A tyrosine on a short strand, flanked by helices rich in acidic residues, marked the binding site on this target: RNA polymerase II subunit A C-terminal domain phosphatase SSU72, from flowering plants (Mesangiospermae). All structures and binding effects here were computed and should not be taken as experimental results.

Target sequence: MKLRYAMVCSSNQNRSMESHFLLKREGFDVASYGTGQHVKLPGPSIREPNVYDFGTPYKQMFDDLRRKDVELYKRNGILPMLKRNLGVKLAPQRWQDNAADGPFDVVITFEEKVFDLVLEDLHNRNQVLLKPVLVINLEVKDNHEEAAIGGRLALILCQELDATENWEDTIDDIINNFEKQHRRKLLYSISFY

Starting 63-residue minibinder: SEEEFQRILEAWIEENYGRTVPNIVEYFPIFLAWAERQGIPYILARRVASDVYREAKRRGALR

The predicted pose of the binder on its target:
Amino acid sequence: MKLRYAMVCSSNQNRSMESHFLLKREGFDVASYGTGQHVKLPGPSIREPNVYDFGTPYKQMFDDLRRKDVELYKRNGILPMLKRNLGVKLAPQRWQDNAADGPFDVVITFEEKVFDLVLEDLHNRNQVLLKPVLVINLEVKDNHEEAAIGGRLALILCQELDATENWEDTIDDIINNFEKQHRRKLLYSISFY
Amino acid sequence: SEEEFQRILEAWIEENYGRTVPNIVEYFPIFLAWAERQGIPYILARRVASDVYREAKRRGALR
Repeated sequence: MKLRYAMVCSSNQNRSMESHFLLKREGFDVASYGTGQHVKLPGPSIREPNVYDFGTPYKQMFDDLRRKDVELYKRNGILPMLKRNLGVKLAPQRWQDNAADGPFDVVITFEEKVFDLVLEDLHNRNQVLLKPVLVINLEVKDNHEEAAIGGRLALILCQELDATENWEDTIDDIINNFEKQHRRKLLYSISFY
Repeated sequence: SEEEFQRILEAWIEENYGRTVPNIVEYFPIFLAWAERQGIPYILARRVASDVYREAKRRGALR
């Protein structure tokens, strides 16, 4: 049986959506989420981000930002990113608000704060199934170039996990080999549904 | 921090040297219950747990 994957970042816009796009294209059973209070996208300045609620369609964000300043949001890559996103799913989804979507077998986070929030949320749920979930953090800076690299690495990691009969017995070797080969530290934990 | 990791690692090894654990899934509940008894904050325990496991195995302290 194929594993179920969740890709999780803060706003469900860049890092989690690049990896979602890549895994979906390769035929994985994959979903994606953000853990933030709101969806934040760069604006005209650091003090003027574009803020949306989770659940706001990517197409709506695309149309809104194109209307506000097509040249800025083309140049900073936000419009192409939103176009990619709307081809993957309708809207950004909040991890904490979507508990019914699980159980997932593997959750990949792209920064330590998100790793903490996912584990804290899983801990605060009722663990009725006692089904293990592997949570792995692959630290990726939130920019387009790093997200592309991080998405490729996430795909490689998930391909290795999918190739094994039982990741519970082989995860040490998978993590060790991945870290050596790609020179990227992986932080991981086991939680339960 | 590195200092916190070393304290936790040494304390875990001191108490559990030679313990048999089939895999990391069996390890995590054991470690987290232990960490709670030591007063280690949950998030800190989660962040160090995998590195403690890997280092304990490397040293032969965990089977």

The tyrosine was the target's Y188, on the strand from L187 to F192, which the binder met with its second and third helices. Below, residues numbered above 100 belong to the target and all others to the binder.

## Mutant 1: R54L

In the computational screen, R54L in helix 3 was predicted to weaken binding. The arginine had hydrogen-bonded to N176, formed a salt bridge with E179 and rested on Y188, though it lay near the positive K185. Leucine touched only D172, probably a poor trade on so polar a patch. The starting design was kept.

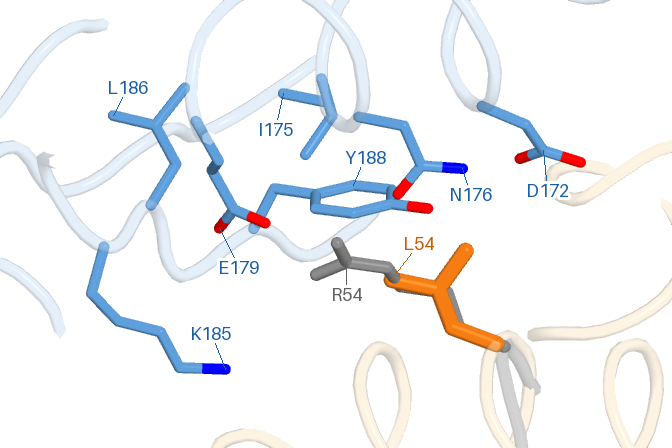
R54L near target N176, E179 and Y188, with the old side chain gray, the new one orange and target residues blue. The close-ups each come from a single predicted structure, whose polar contacts are dashed; a bond that most other predictions lack is treated as absent in the text.

## Mutant 2: F28Y

F28Y in helix 2 rendered the binder less potent in the model, and was dropped. Tyrosine kept phenylalanine's packing on S189 and I190 and added a hydrogen bond to the Y188 backbone, so the contacts did not explain the loss.

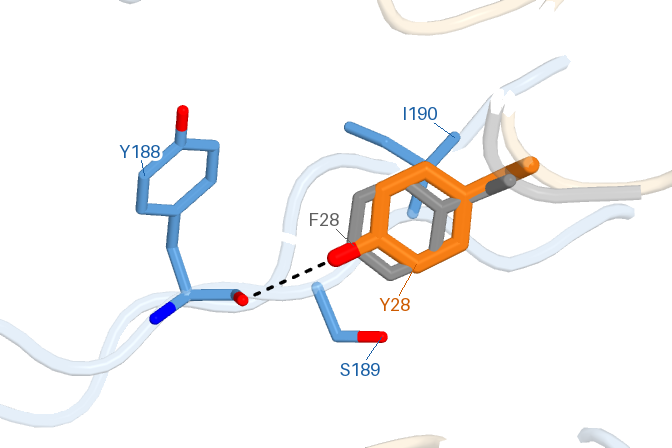
F28Y beside target Y188, S189 and I190.

## Mutant 3: S50M

Grafting S50M onto helix 3 loosened the predicted grip, so it was discarded. Serine had lain against Y188 and hydrogen-bonded to its backbone. Methionine gave up that bond and reached L187, while F28 gained contact with Y188 and R54 lost it. The longer side chain may have crowded its neighbours.

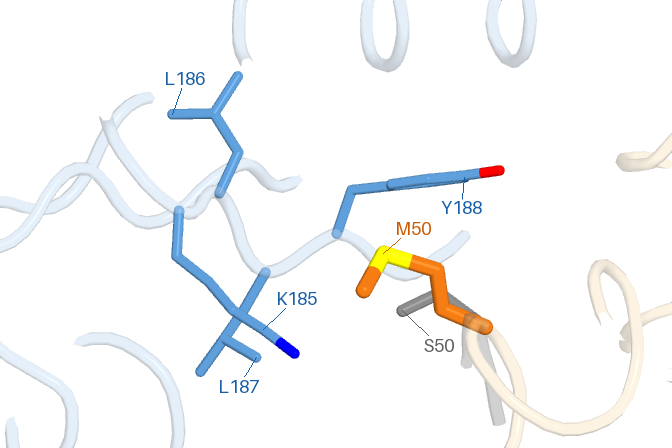
S50M beside target L187 and Y188.

## Mutant 4: I24W

With I24W in helix 2, predicted binding fell sharply, and the substitution was rejected. Isoleucine had nestled among I171, Y188 and I190, whereas the mutant could not be placed reliably on the target. The broad, rigid indole probably did not fit there.

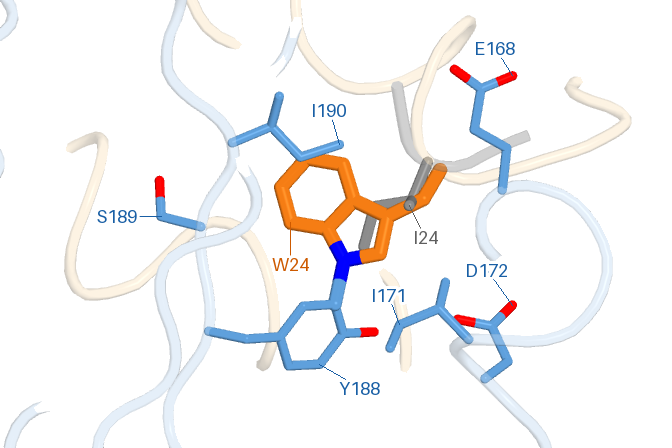
I24W near target I171, Y188 and I190.

## Mutant 5: S50A

S50A was predicted to leave binding about the same, and was not adopted. Alanine still touched Y188 without the backbone hydrogen bond, and R47 picked up contact with L187. Set beside methionine, this suggested that smallness mattered more than the hydroxyl.

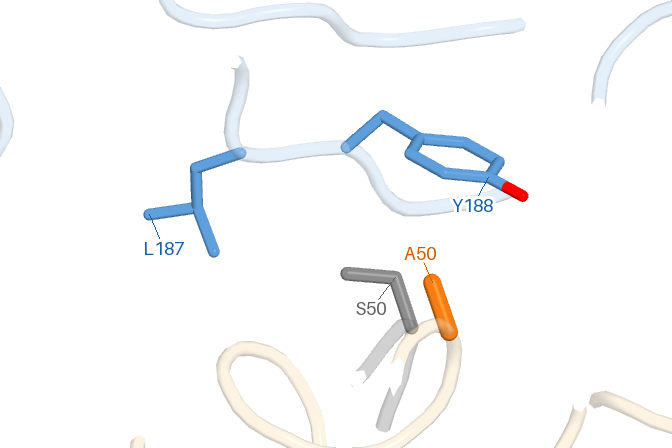
S50A beside target L187 and Y188.

## Mutant 6: N23T and R54K

N23T, in the loop before helix 2, and R54K together made the modelled binder neither more nor less potent, and neither was kept. Asparagine had grazed E168 and D169, and threonine grazed only D169. Lysine retained the hydrogen bond to N176 but lost E179 and Y188, hinting that a long polar side chain could serve without the salt bridge.

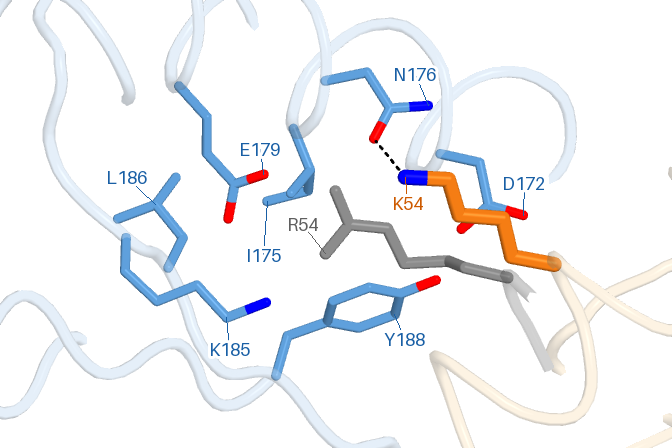
R54K near target N176, E179 and Y188.

## Mutant 7: V25A and F28M

Adding V25A and F28M to helix 2 loosened the computed hold, and the pair was set aside. Valine had fitted among P132, W167, E168, I190 and F192, a largely hydrophobic hollow, while alanine reached only E168. Methionine met S189 and I190, as phenylalanine had.

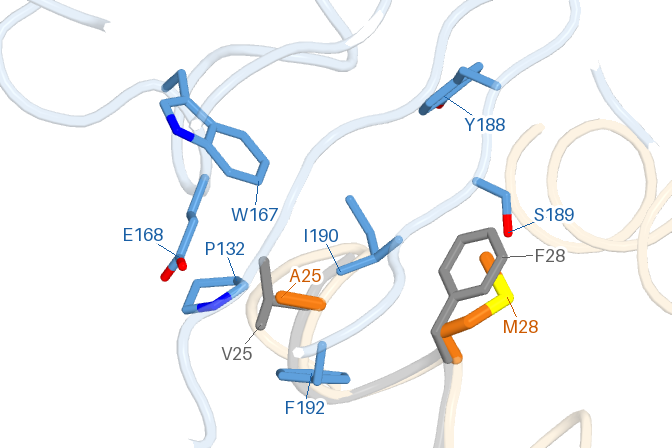
V25A and F28M near target P132, W167, E168, I190 and F192.

## Mutant 8: F28M

On F28M alone, predicted binding went up, and this mutant became the best design so far. The partners remained S189 and I190, so the contacts gave no reason, though a flexible chain may have settled against the strand more easily than a ring. The result pointed to V25A as the liability in the previous pair.

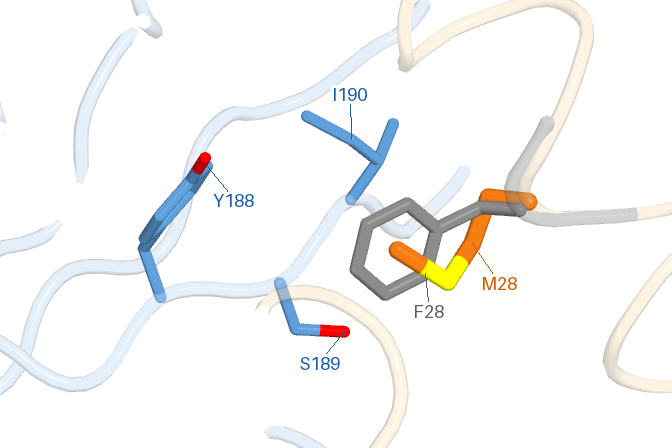
F28M beside target Y188, S189 and I190.

## Mutant 9: S50K

S50K, made on the M28 design, was predicted to weaken binding greatly and went no further. Serine's close fit against Y188 gave way to a complex that could not be modelled with confidence. Lysine probably needed more room than the position offered.

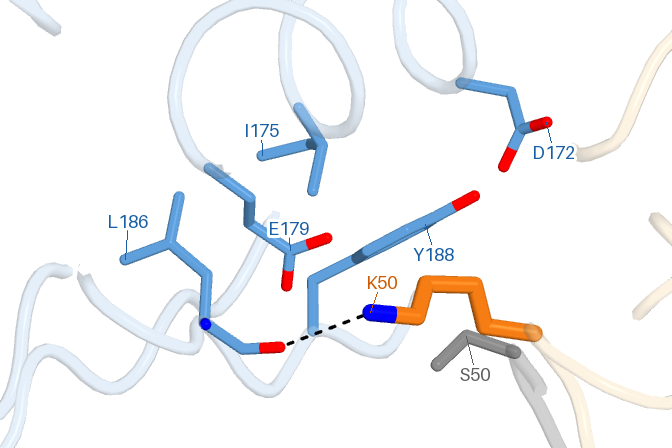
S50K near target D172, E179 and Y188.

## Mutant 10: Y42S and I43V

Y42S and I43V in helix 3 left modelled potency much as it was, and were not retained. Serine lost tyrosine's contact with H123, and valine kept D116 but no longer reached E120. R46 also lost its hydrogen bonds to S189 and the I190 backbone. The contacts did not show why these losses cost so little.

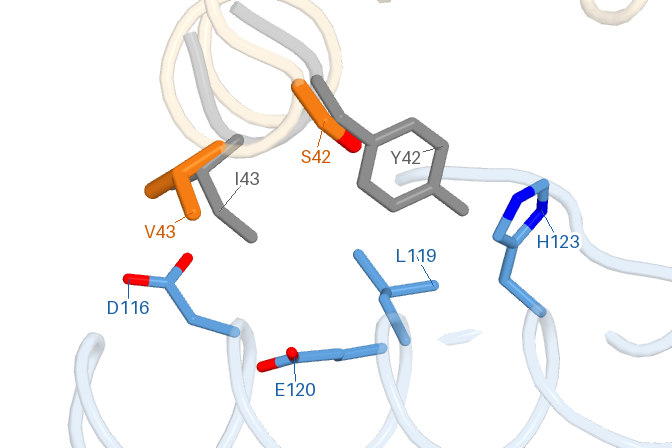
Y42S and I43V near target D116, E120 and H123.

## Mutant 11: A49S

Introducing A49S into helix 3 improved the predicted grip, and it joined M28 in the best design so far. Alanine had made no consistent contact, and serine only brushed Y188 and S189. A small hydroxyl may have suited the polar strand backbone, but such light contact hardly explained the gain.

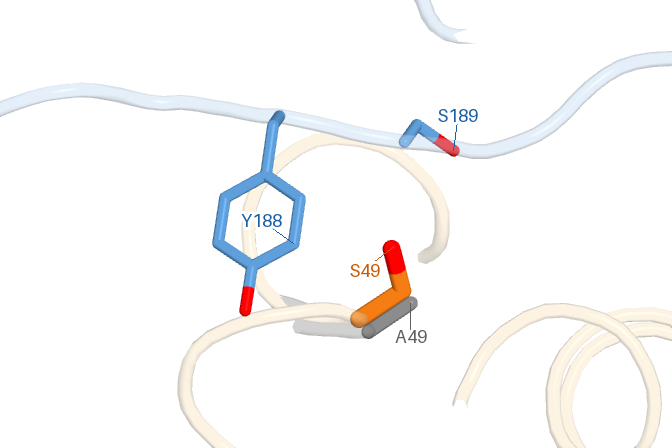
A49S beside target Y188 and S189.

## Mutant 12: S49E and D51P

With S49E and D51P in helix 3, computed binding dropped steeply, and both were discarded. Glutamate reached further than serine, hydrogen-bonding to S189 and the I190 backbone. Proline exchanged aspartate's salt bridge with K185 for contact with L187. V25 lost P132 and F192, and M28 shifted from S189 to F192. Proline may have distorted the helix, but neither substitution was tested alone.

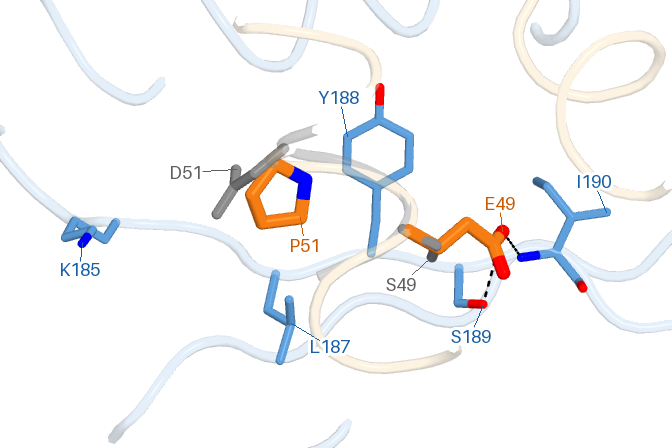
S49E and D51P near target K185, L187, S189 and I190.

## Mutant 13: V25N and Y53R

The screen predicted little change from V25N in helix 2 with Y53R in helix 3, and neither was carried forward. Asparagine kept only P132 of valine's partners. Arginine replaced tyrosine's packing and hydrogen bond at D172 with a salt bridge, while I24 gained contact with I171 and E168, including a backbone hydrogen bond to the latter. These gains may have offset the lost packing.

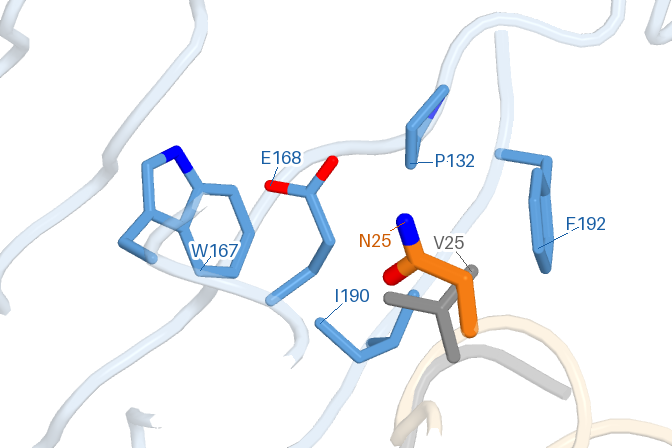
V25N near target P132, W167, E168, I190 and F192.

## Mutant 14: S50Y and R54I

S50Y and R54I rendered the binder far less potent in the model, and were rejected. Both original residues had touched Y188, with R54 also holding N176 and E179, but no dependable binding pose emerged for the mutant. Bulk at 50 and a hydrophobic residue at 54 had each been unfavorable earlier, so either could have contributed.

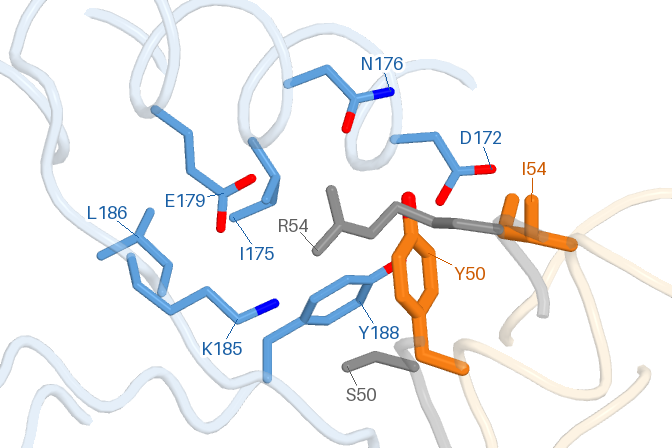
S50Y and R54I near target N176, E179 and Y188.

## Mutant 15: M28S and R46Q

Grafting M28S in helix 2 and R46Q in helix 3 onto the best design so far tightened its predicted grip, and both were kept alongside S49. Serine touched I190 but gave up S189. Glutamine preserved arginine's packing on L119 and hydrogen bonds to S189 and the I190 backbone, while the binder's backbone at 46 gained a bond to S189. Shorter side chains may have allowed a closer approach to the strand, though their separate effects were unknown.

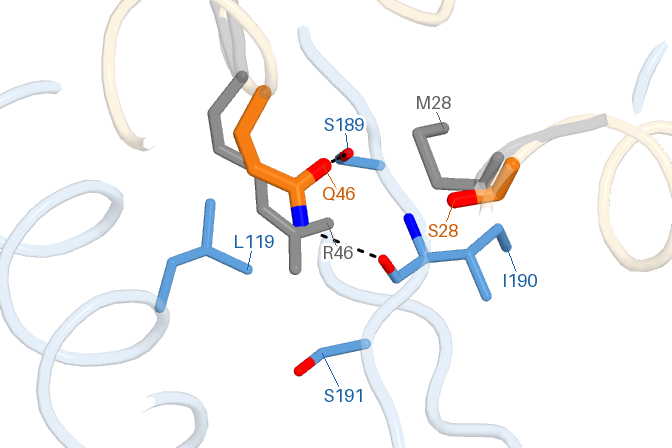
M28S and R46Q near target L119, S189 and I190.

## Mutant 16: I24R

For I24R, predicted binding stayed put, so isoleucine remained. Arginine kept I190, lost Y188 and lay along I171 and D172. Unlike tryptophan, its flexible chain could presumably supply hydrophobic contact while turning its charge toward the acidic helix.

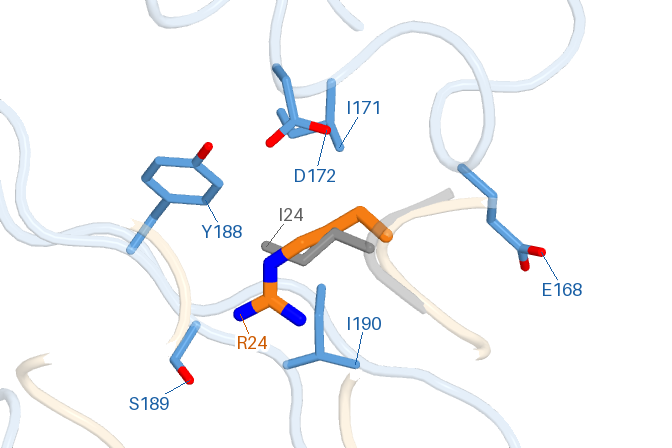
I24R near target I171, D172, Y188 and I190.

## Mutant 17: I24L and Q46L

I24L with Q46L was predicted to weaken binding severely, and was not kept. L24 retained Y188 and I190 and added I171. L46 still touched L119 but lost all of glutamine's hydrogen bonds, while I43 lost E120 and S50 its bond to the Y188 backbone. A nonpolar residue facing the strand's polar groups seemed the likelier cause, although mutant 10 had tolerated losing similar bonds and neither substitution was isolated.

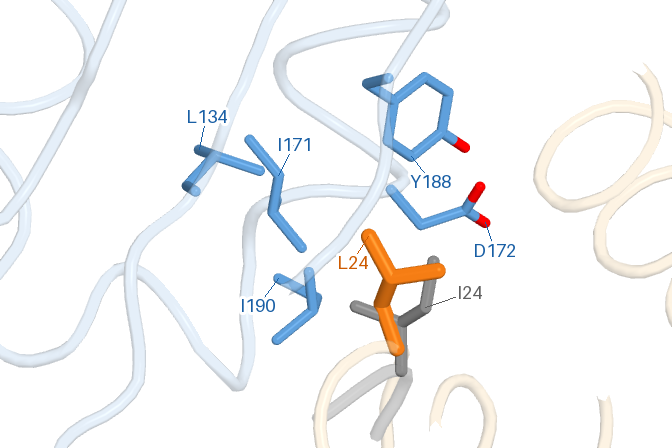
I24L near target L134, I171, Y188 and I190.

## What the predictions favored

The best design overall was mutant 15, carrying F28S, R46Q and A49S. Its modelled interface was confident, and its predicted binding was far better than the start's.

Final sequence: SEEEFQRILEAWIEENYGRTVPNIVEYSPIFLAWAERQGIPYILAQRVSSDVYREAKRRGALR

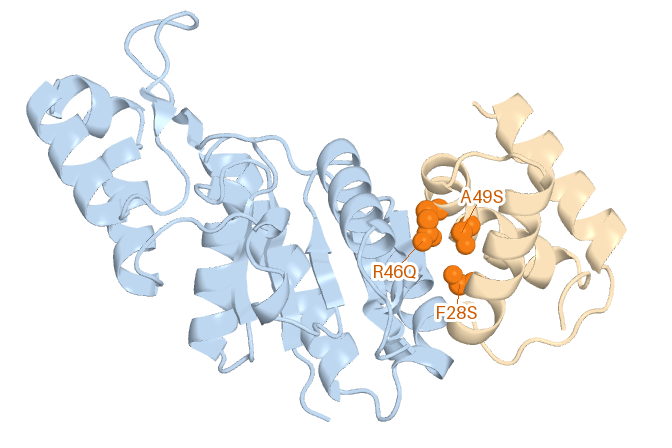
The final complex, with the target pale blue, the binder pale orange and side chains changed from the start as orange spheres.

The predictions favored a close fit along the target's Y188 to I190, with small residues on the binder: serine at 49, and serine or alanine at 50. At 28, methionine beat both aromatics, and serine did well together with glutamine at 46, whose amide could hydrogen-bond to the strand.

Isoleucine at 24 and valine at 25 supplied hydrophobic packing around I190 and F192, although arginine was tolerated at 24, as was asparagine at 25 when paired with R53. At the margins, the favored design paired R47 with E112 and D116, D51 with K185, and a long polar residue at 54 with N176.

The models argued against large side chains at 50, tryptophan at 24, leucine at 54 and probably alanine at 25. Leucine at 46 and proline at 51 were also suspect, on the evidence of paired substitutions only.